Client: The target is the tRNA threonylcarbamoyladenosine biosynthesis protein TsaE from Paucidesulfovibrio.
Target sequence: MPLRLELNDHAATLHLGQSLASVFSRRSRPPALLLTGGLGAGKTTLIRALVESLPGAAQAEVTSPSFNIVNLYPTTPPVAHFDLYRLAQGCLDDDIFELLDSEENWCVVEWAERLHPEDVPTGAVRIEMEASETGRTARIQAMVSSDEEAIRVLLQDYEG
Starting binder, a minibinder and the first baseline: MTKEFKEELEEILKMMSIVFMAMNREYFAELAKSFPDEESFKRAMREAFQEQIEEILKFAEGYSEEEYEKLRKALMQILRERKRALRQ

Folding the sequences together gives this model.
Amino acid sequence: MPLRLELNDHAATLHLGQSLASVFSRRSRPPALLLTGGLGAGKTTLIRALVESLPGAAQAEVTSPSFNIVNLYPTTPPVAHFDLYRLAQGCLDDDIFELLDSEENWCVVEWAERLHPEDVPTGAVRIEMEASETGRTARIQAMVSSDEEAIRVLLQDYEG
Amino acid sequence: MTKEFKEELEEILKMMSIVFMAMNREYFAELAKSFPDEESFKRAMREAFQEQIEEILKFAEGYSEEEYEKLRKALMQILRERKRALRQ
């Protein structure tokens, strides 16, 4: 069952990003984070909070990738931050594909709904963000249930 | 084999089936004509691949962490090579 969170203010979005970093950053193979949702849903804010929680963050300037499609941050673990907004469905360049498929970086992907099914990283965590009447909501579903349980345990405070 | 390793292996094998179908689109498009609709075809394919996946999971059930990691790396390499072939 997907986790559902109400993110009632900006600080809640920051806390989610920090919590995801706390759960996954020390893993030997952190799962790719696949963010979906419209403009203004808080995706880049969440990613910034995640990256700024990592060792080496002082040398990272987190912005949404634009013409380059991907930004690399020299954190521990290194983060590859993808923004697929401009991607025609199913049209990954070979170098973007290789970065996404590599196990060298922790991949965090904005506009992941643009990926063809065969390009989706295995064992990923999906985070669907959308505006709500009172702020934002996030729905989180991990493909591996132990990853979802780890997130659920850390985020018990969000639900009360 | 831990629950985590089993689930990770299962996800890799599911992705391999997706890539296998993409590599053989004409065959599966022809096979789909034997089914009443797209959803029944997709369900049958998921069930058939899941049966194969369960056999592999059973085979690997007694694997140590080291044996599992070797299997995982081998499967991920095969998967990567097949994904690259699809792009060409």
Structures and binding effects alike are computed here, not measured.

Client: The first candidate carries two mutations in the binder's helix 4, R80M and R87N. Does this variant gain or lose affinity for the target compared with the baseline?

Consultant: It is predicted to lose affinity, by a large margin, so the baseline stays. R80 forms a salt bridge with the target's D101 and H-bonds to its backbone. R87 pairs with D94, H-bonds to the backbone of L92 and D93, and lies against F97. The model finds no reliable placement for M80 or N87. Both replacements lack the positive charge those acids would favor, which probably matters, but the pair can't be split into separate effects.

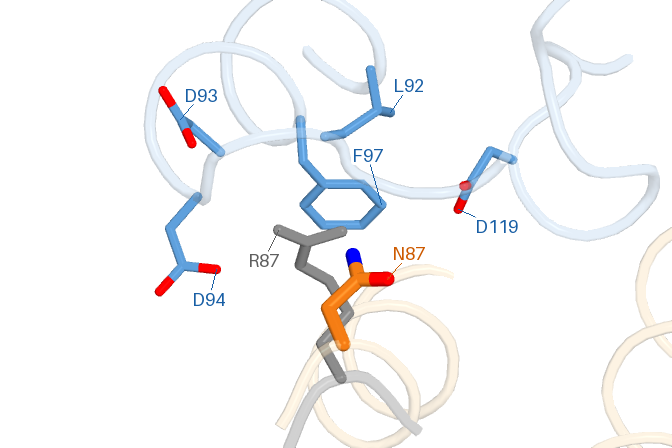
R87N laid onto the earlier design's pose, with the old side chain in gray, the new one in orange and target residues L92, D93, D94, F97 and D119 in blue. The close-ups each come from a single predicted structure, whose polar contacts are dashed; a bond that most other predictions lack is treated as absent in the text.

Client: Take R80S alone, then. Does it weaken or strengthen the binder's grip on the target?

Consultant: It weakens it, and the predicted drop is again large; the baseline is unchanged. Arginine's salt bridge and backbone H-bond at D101 are at stake, and S80 has no dependable modelled position to replace them. Serine is short and uncharged, so it likely can't make up for the lost charge pairing.

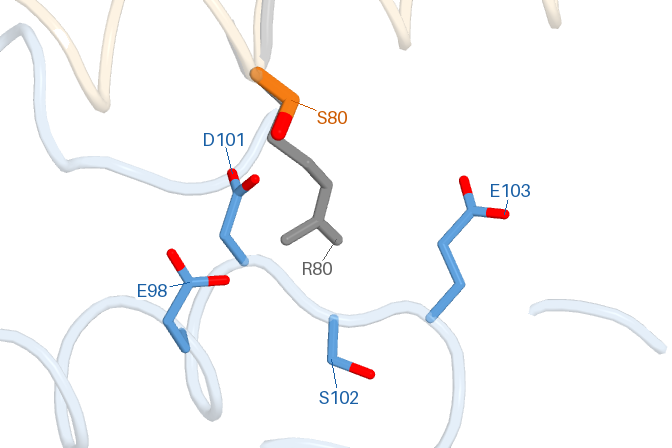
R80S laid onto the earlier design's pose, with target residues E98, D101, S102 and E103.

Client: Next is R72Q, also in helix 4. Does the variant gain or lose affinity?

Consultant: It loses affinity, according to the prediction, though less drastically. The baseline stays. R72 sits between opposite influences: it forms a salt bridge with the target's E103, yet lies against R29, a like charge. Q72 is not placed with confidence. Glutamine stays polar but gives up the charge, so the pairing with E103 seems to be worth more than relief from R29.

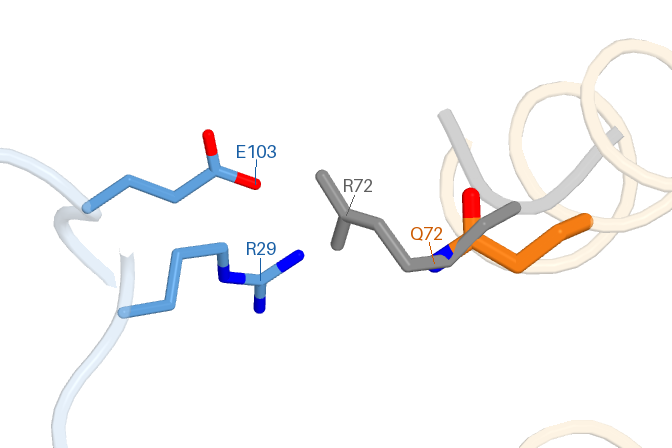
R72Q, with target residues R29 and E103.

Client: Back to position 80, this time with R80H. Is affinity gained or lost against the baseline?

Consultant: Affinity is predicted to be gained, and R80H joins the baseline. The salt bridge with D101 goes, but H80 packs against the target's F97 and D101 and H-bonds to E98 and D101. A plausible reason is that histidine combines an aromatic ring, suited to F97, with polar atoms suited to the acids.

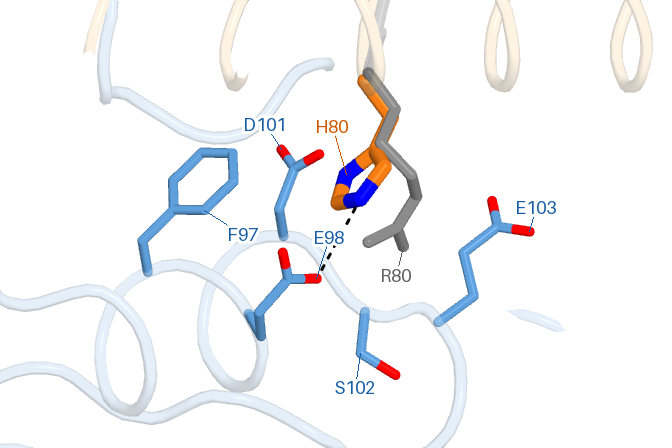
R80H, with target residues F97, E98, D101, S102 and E103.

Client: Now a double candidate on that baseline: R72Y with H80K. Weaker or stronger grip?

Consultant: Much weaker, by the prediction, so neither mutation is kept. The baseline has R72 paired with E103 and H80 packed on F97 and D101 with its H-bonds. Neither Y72 nor K80 settles into a trustworthy position. Tyrosine removes the charge facing E103, while lysine keeps a charge but lacks histidine's ring. Either could contribute; the test doesn't separate them.

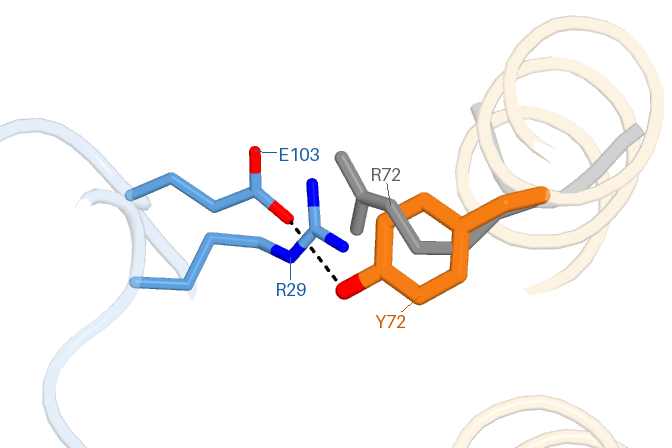
R72Y, with target residues R29 and E103.

Client: And R72N by itself: does it gain or lose affinity?

Consultant: It is expected to lose a great deal, and R72 remains in the baseline. The arginine's salt bridge with E103 and its packing on R29 have no confident substitute in the model. Asparagine is both uncharged and shorter than arginine, so it probably can't restore the link to E103.

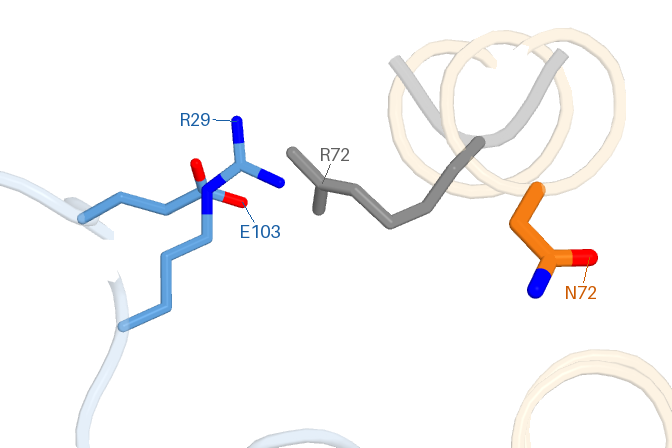
R72N, with target residues R29 and E103.

Client: The next mutation reverses a charge in helix 4: R84E. How does its affinity compare with the baseline's?

Consultant: It is far lower in the prediction, and the mutation is dropped. R84 forms a salt bridge with the target's E98 and packs on F97. E84 has no reliable pose. Glutamate would bring a negative charge towards a negative residue, so repulsion is the likely problem.

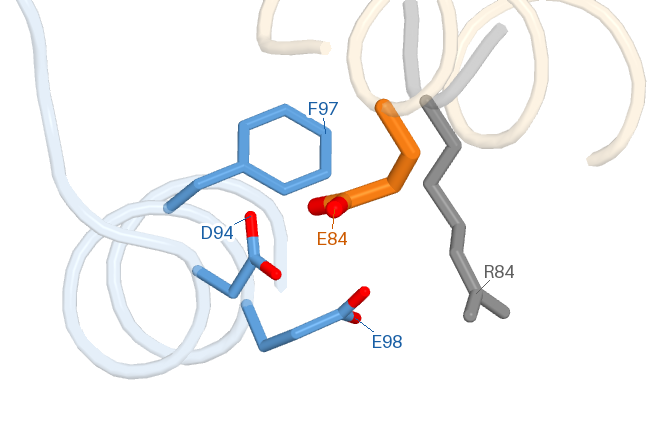
R84E laid onto the earlier design's pose, with target residues D94, F97 and E98.

Client: Over to helix 1, with M15P. Does this weaken or strengthen the grip?

Consultant: It weakens it severely, as modelled, and M15 stays in the baseline. The methionine packs on the target's E118, V120 and T122; the proline can't be placed with confidence. Proline disrupts helices, so the damage may reach beyond this one side chain.

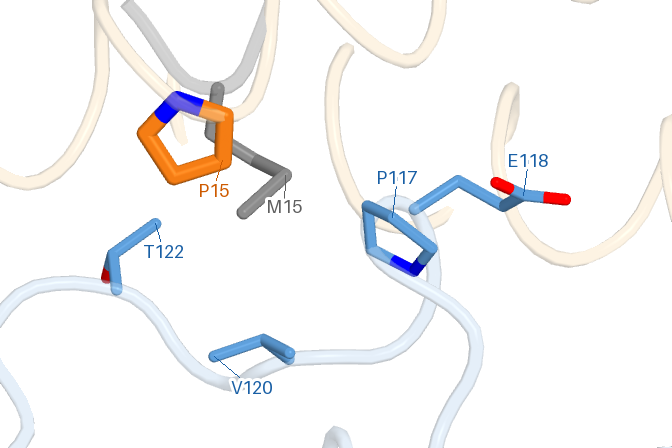
M15P laid onto the earlier design's pose, with target residues P117, E118, V120 and T122.

Client: K83R, in helix 4, keeps the positive charge. Does the variant gain or lose affinity?

Consultant: It gains affinity, the model predicts, and K83R enters the baseline. Lysine's packing on F97 and salt bridge with D101 both survive the change. R83 adds H-bonds to the backbone of the target's E118 and V120. Arginine can form more H-bonds than lysine, which probably lets it serve both regions at once.

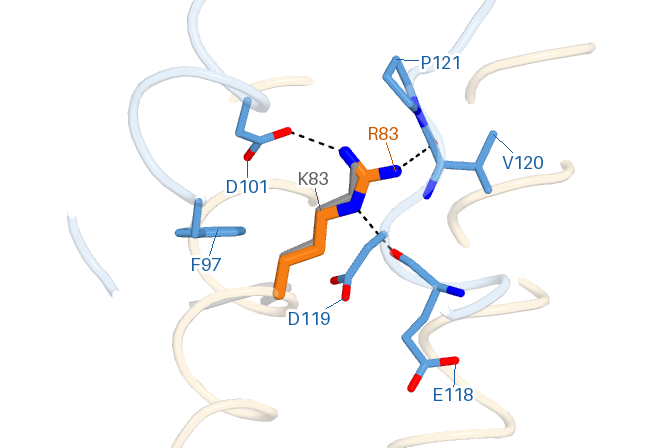
K83R, with target residues F97, D101, E118, D119, V120 and P121.

Client: What about M76L, one greasy side chain for another in helix 4? Is affinity gained or lost compared with the baseline?

Consultant: Lost, by the prediction, though not among the largest drops; M76 stays. Both residues only graze the target's E103 and T122, so the contacts don't explain the result.

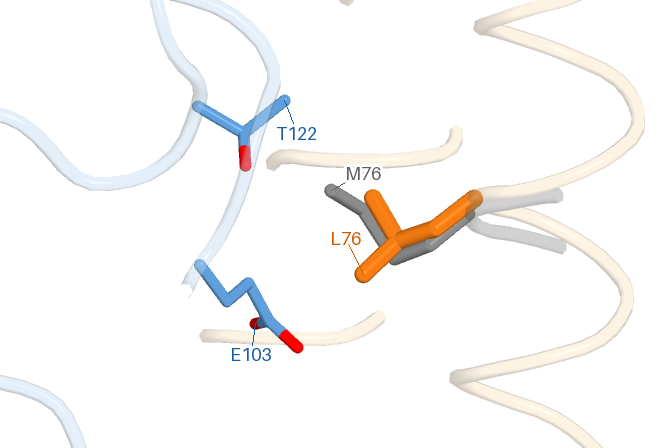
M76L, with target residues E103 and T122.

Client: Position 15 again, now M15L. Weaker or stronger grip?

Consultant: Much weaker, in the model's estimate, and the baseline holds. L15 still packs on E118 and T122 but loses V120. Elsewhere, A22 no longer packs on E118, R83 loses its H-bond to the V120 backbone, and R84 loses its packing on F97. Leucine's different shape may fit less well here, but the wider losses make it hard to blame one contact.

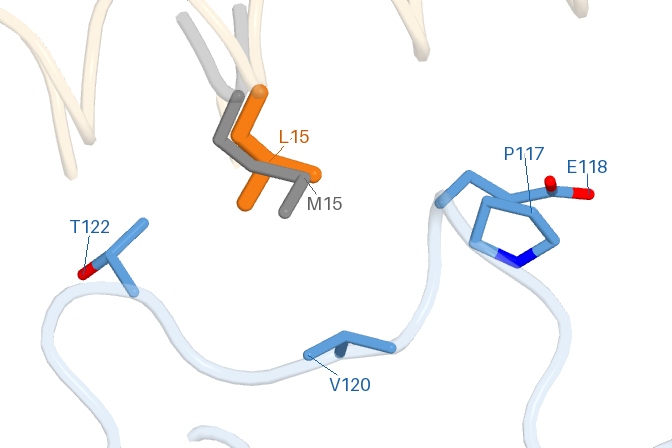
M15L, with target residues P117, E118, V120 and T122.

Client: V19A trims a side chain in helix 1. Does it gain or lose affinity?

Consultant: It loses affinity, with a large predicted effect, so V19 is retained. The valine packs on the target's E118, whereas A19 makes only slight contact, and the neighboring A22 loses its packing there too. Alanine is smaller, and probably leaves this contact underfilled.

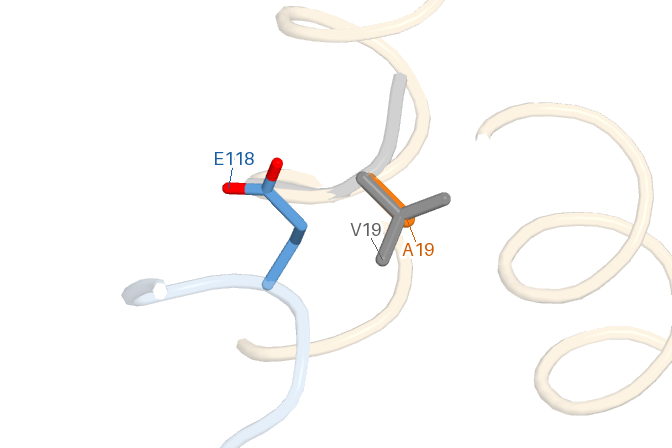
V19A, with target residue E118.

Client: R87F puts an aromatic ring at the far end of helix 4. How does it compare with the baseline?

Consultant: Its predicted affinity is far lower, and R87 stays. The arginine has a salt bridge with D94, H-bonds to the backbone of L92 and D93, and packing on L92, D94 and F97. F87 has no dependable placement. A ring might suit F97, but it can't replace the charge and H-bonds, which is the likelier reason for the loss.

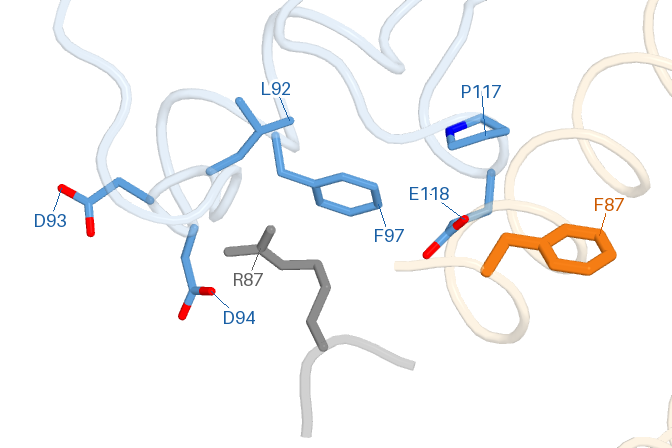
R87F laid onto the earlier design's pose, with target residues L92, D93, D94, F97, P117 and E118.

Client: In helix 1, E11S swaps an acid for a small polar residue. Does that weaken or strengthen the grip?

Consultant: It strengthens it, by the prediction, and E11S joins the baseline. E11 packs on the target's M143; S11 instead lightly meets T122, G123 and V144. Those contacts look no stronger, so they don't fully account for the gain. Removing a charge that has no partner among the listed contacts may help.

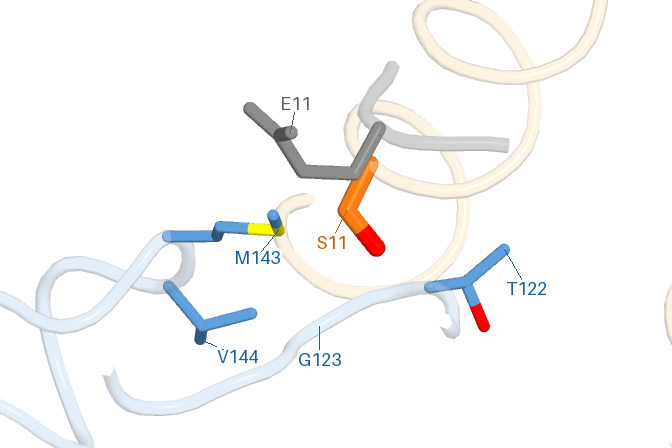
E11S, with target residues T122, G123, M143 and V144.

Client: R87A strips position 87 back to a methyl group. Gain or loss of affinity?

Consultant: A large predicted loss, leaving R87 in place. The arginine's salt bridge with D94, H-bond to the L92 backbone and packing on F97 have no confident replacement. Alanine has neither the charge nor the length to supply them, a likely cause of the drop.

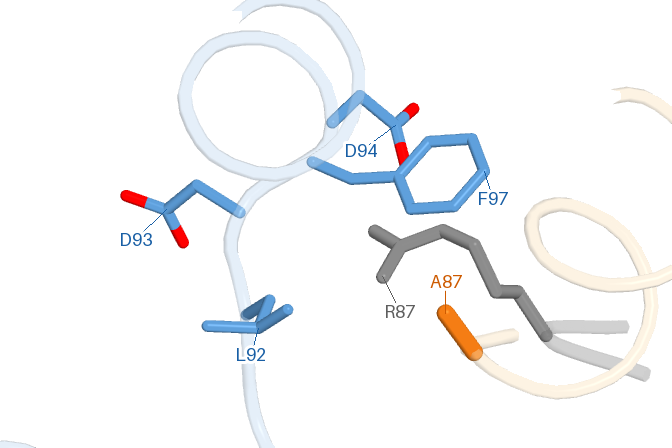
R87A laid onto the earlier design's pose, with target residues L92, D93, D94 and F97.

Client: Another pair: M15Q in helix 1 and R82M in helix 4. Is affinity gained or lost against the baseline?

Consultant: It is predicted to be gained, and both mutations are carried forward. M15 packs on V120 and T122; Q15 keeps T122 and H-bonds to the backbone of the target's P117 and E118. S11 gains an H-bond to the G123 backbone, while E7 exchanges H-bonds at S146 for one to the S145 backbone. Position 82 has no steady target contact before or after. Glutamine's polar end probably helps, but the pair was never split, so R82M may contribute as well.

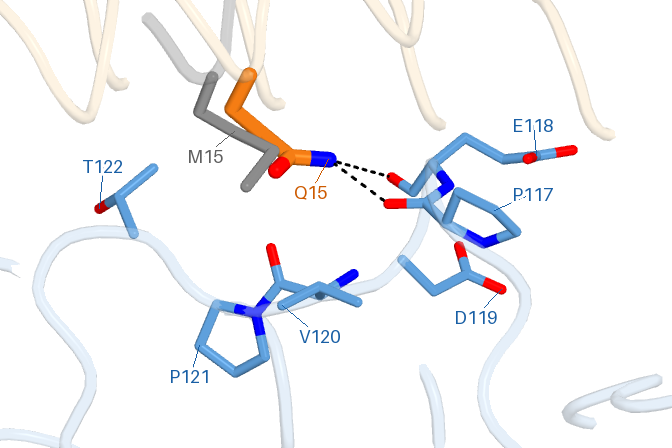
M15Q, with target residues P117, E118, D119, V120, P121 and T122.

Client: On that baseline, M76E. Weaker or stronger grip?

Consultant: Far weaker, as predicted, and M76 is kept. The methionine only brushes E103 and T122. E76 does H-bond to T122, but it also sits near E103 with the same charge, and H80 loses its packing on D101. Q15 gains an H-bond to the V120 backbone, evidently not enough to compensate. Repulsion from E103 is a reasonable explanation.

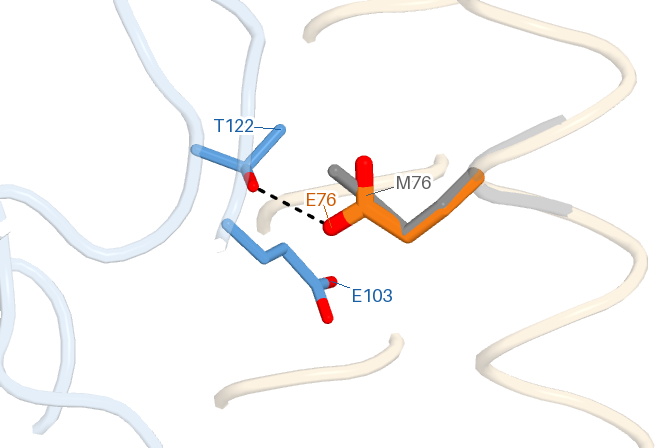
M76E, with target residues E103 and T122.

Client: Which design stands as the overall best, then?

Consultant: The baseline with E11S, M15Q, R80H, R82M and K83R, which is predicted to bind far better than the start.
Final binder: MTKEFKEELESILKQMSIVFMAMNREYFAELAKSFPDEESFKRAMREAFQEQIEEILKFAEGYSEEEYEKLRKALMQILHEMRRALRQ

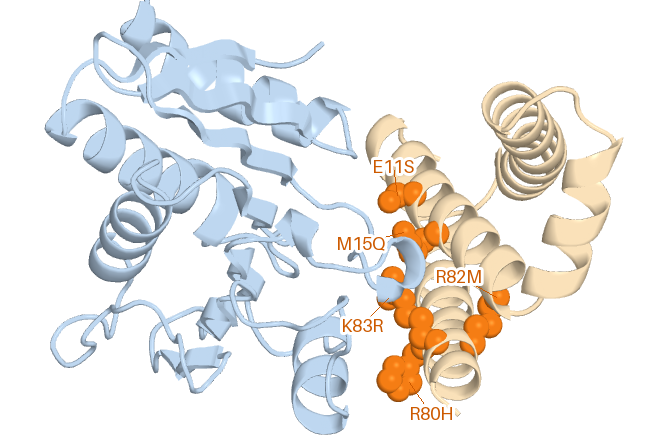
The whole complex, with the target in pale blue, the binder in pale orange and the side chains that differ from the start as orange spheres.

Client: What does this target want from a binder?

Consultant: The predictions favor a helix 4 rich in positive charge against the target's acidic stretch. Arginine suits 72 (facing E103), 84 (E98) and 87 (D94 and the nearby backbone); every replacement tried there loses, though some were tested only in pairs. At 83, arginine is preferred to lysine. At 80, histidine does best, pairing a ring for F97 with H-bonding to D101.

Helix 1 needs a closer match of shape and polarity. V19 should keep its bulk against E118. Position 15 favors glutamine, which reaches the backbone at P117 and E118, with the caveat that it arrived alongside R82M. Serine is preferred to glutamate at 11. E8 in this helix and E69 in helix 4 both pair with the target's R29, which argues for keeping them, although neither was varied.

What to avoid: negative charge at 84 or 76, near E98 and E103; uncharged substitutes at 72 and 87; proline or leucine at 15; and trimming 19. Position 76 deserves caution, since even leucine is predicted to cost affinity there for no visible reason.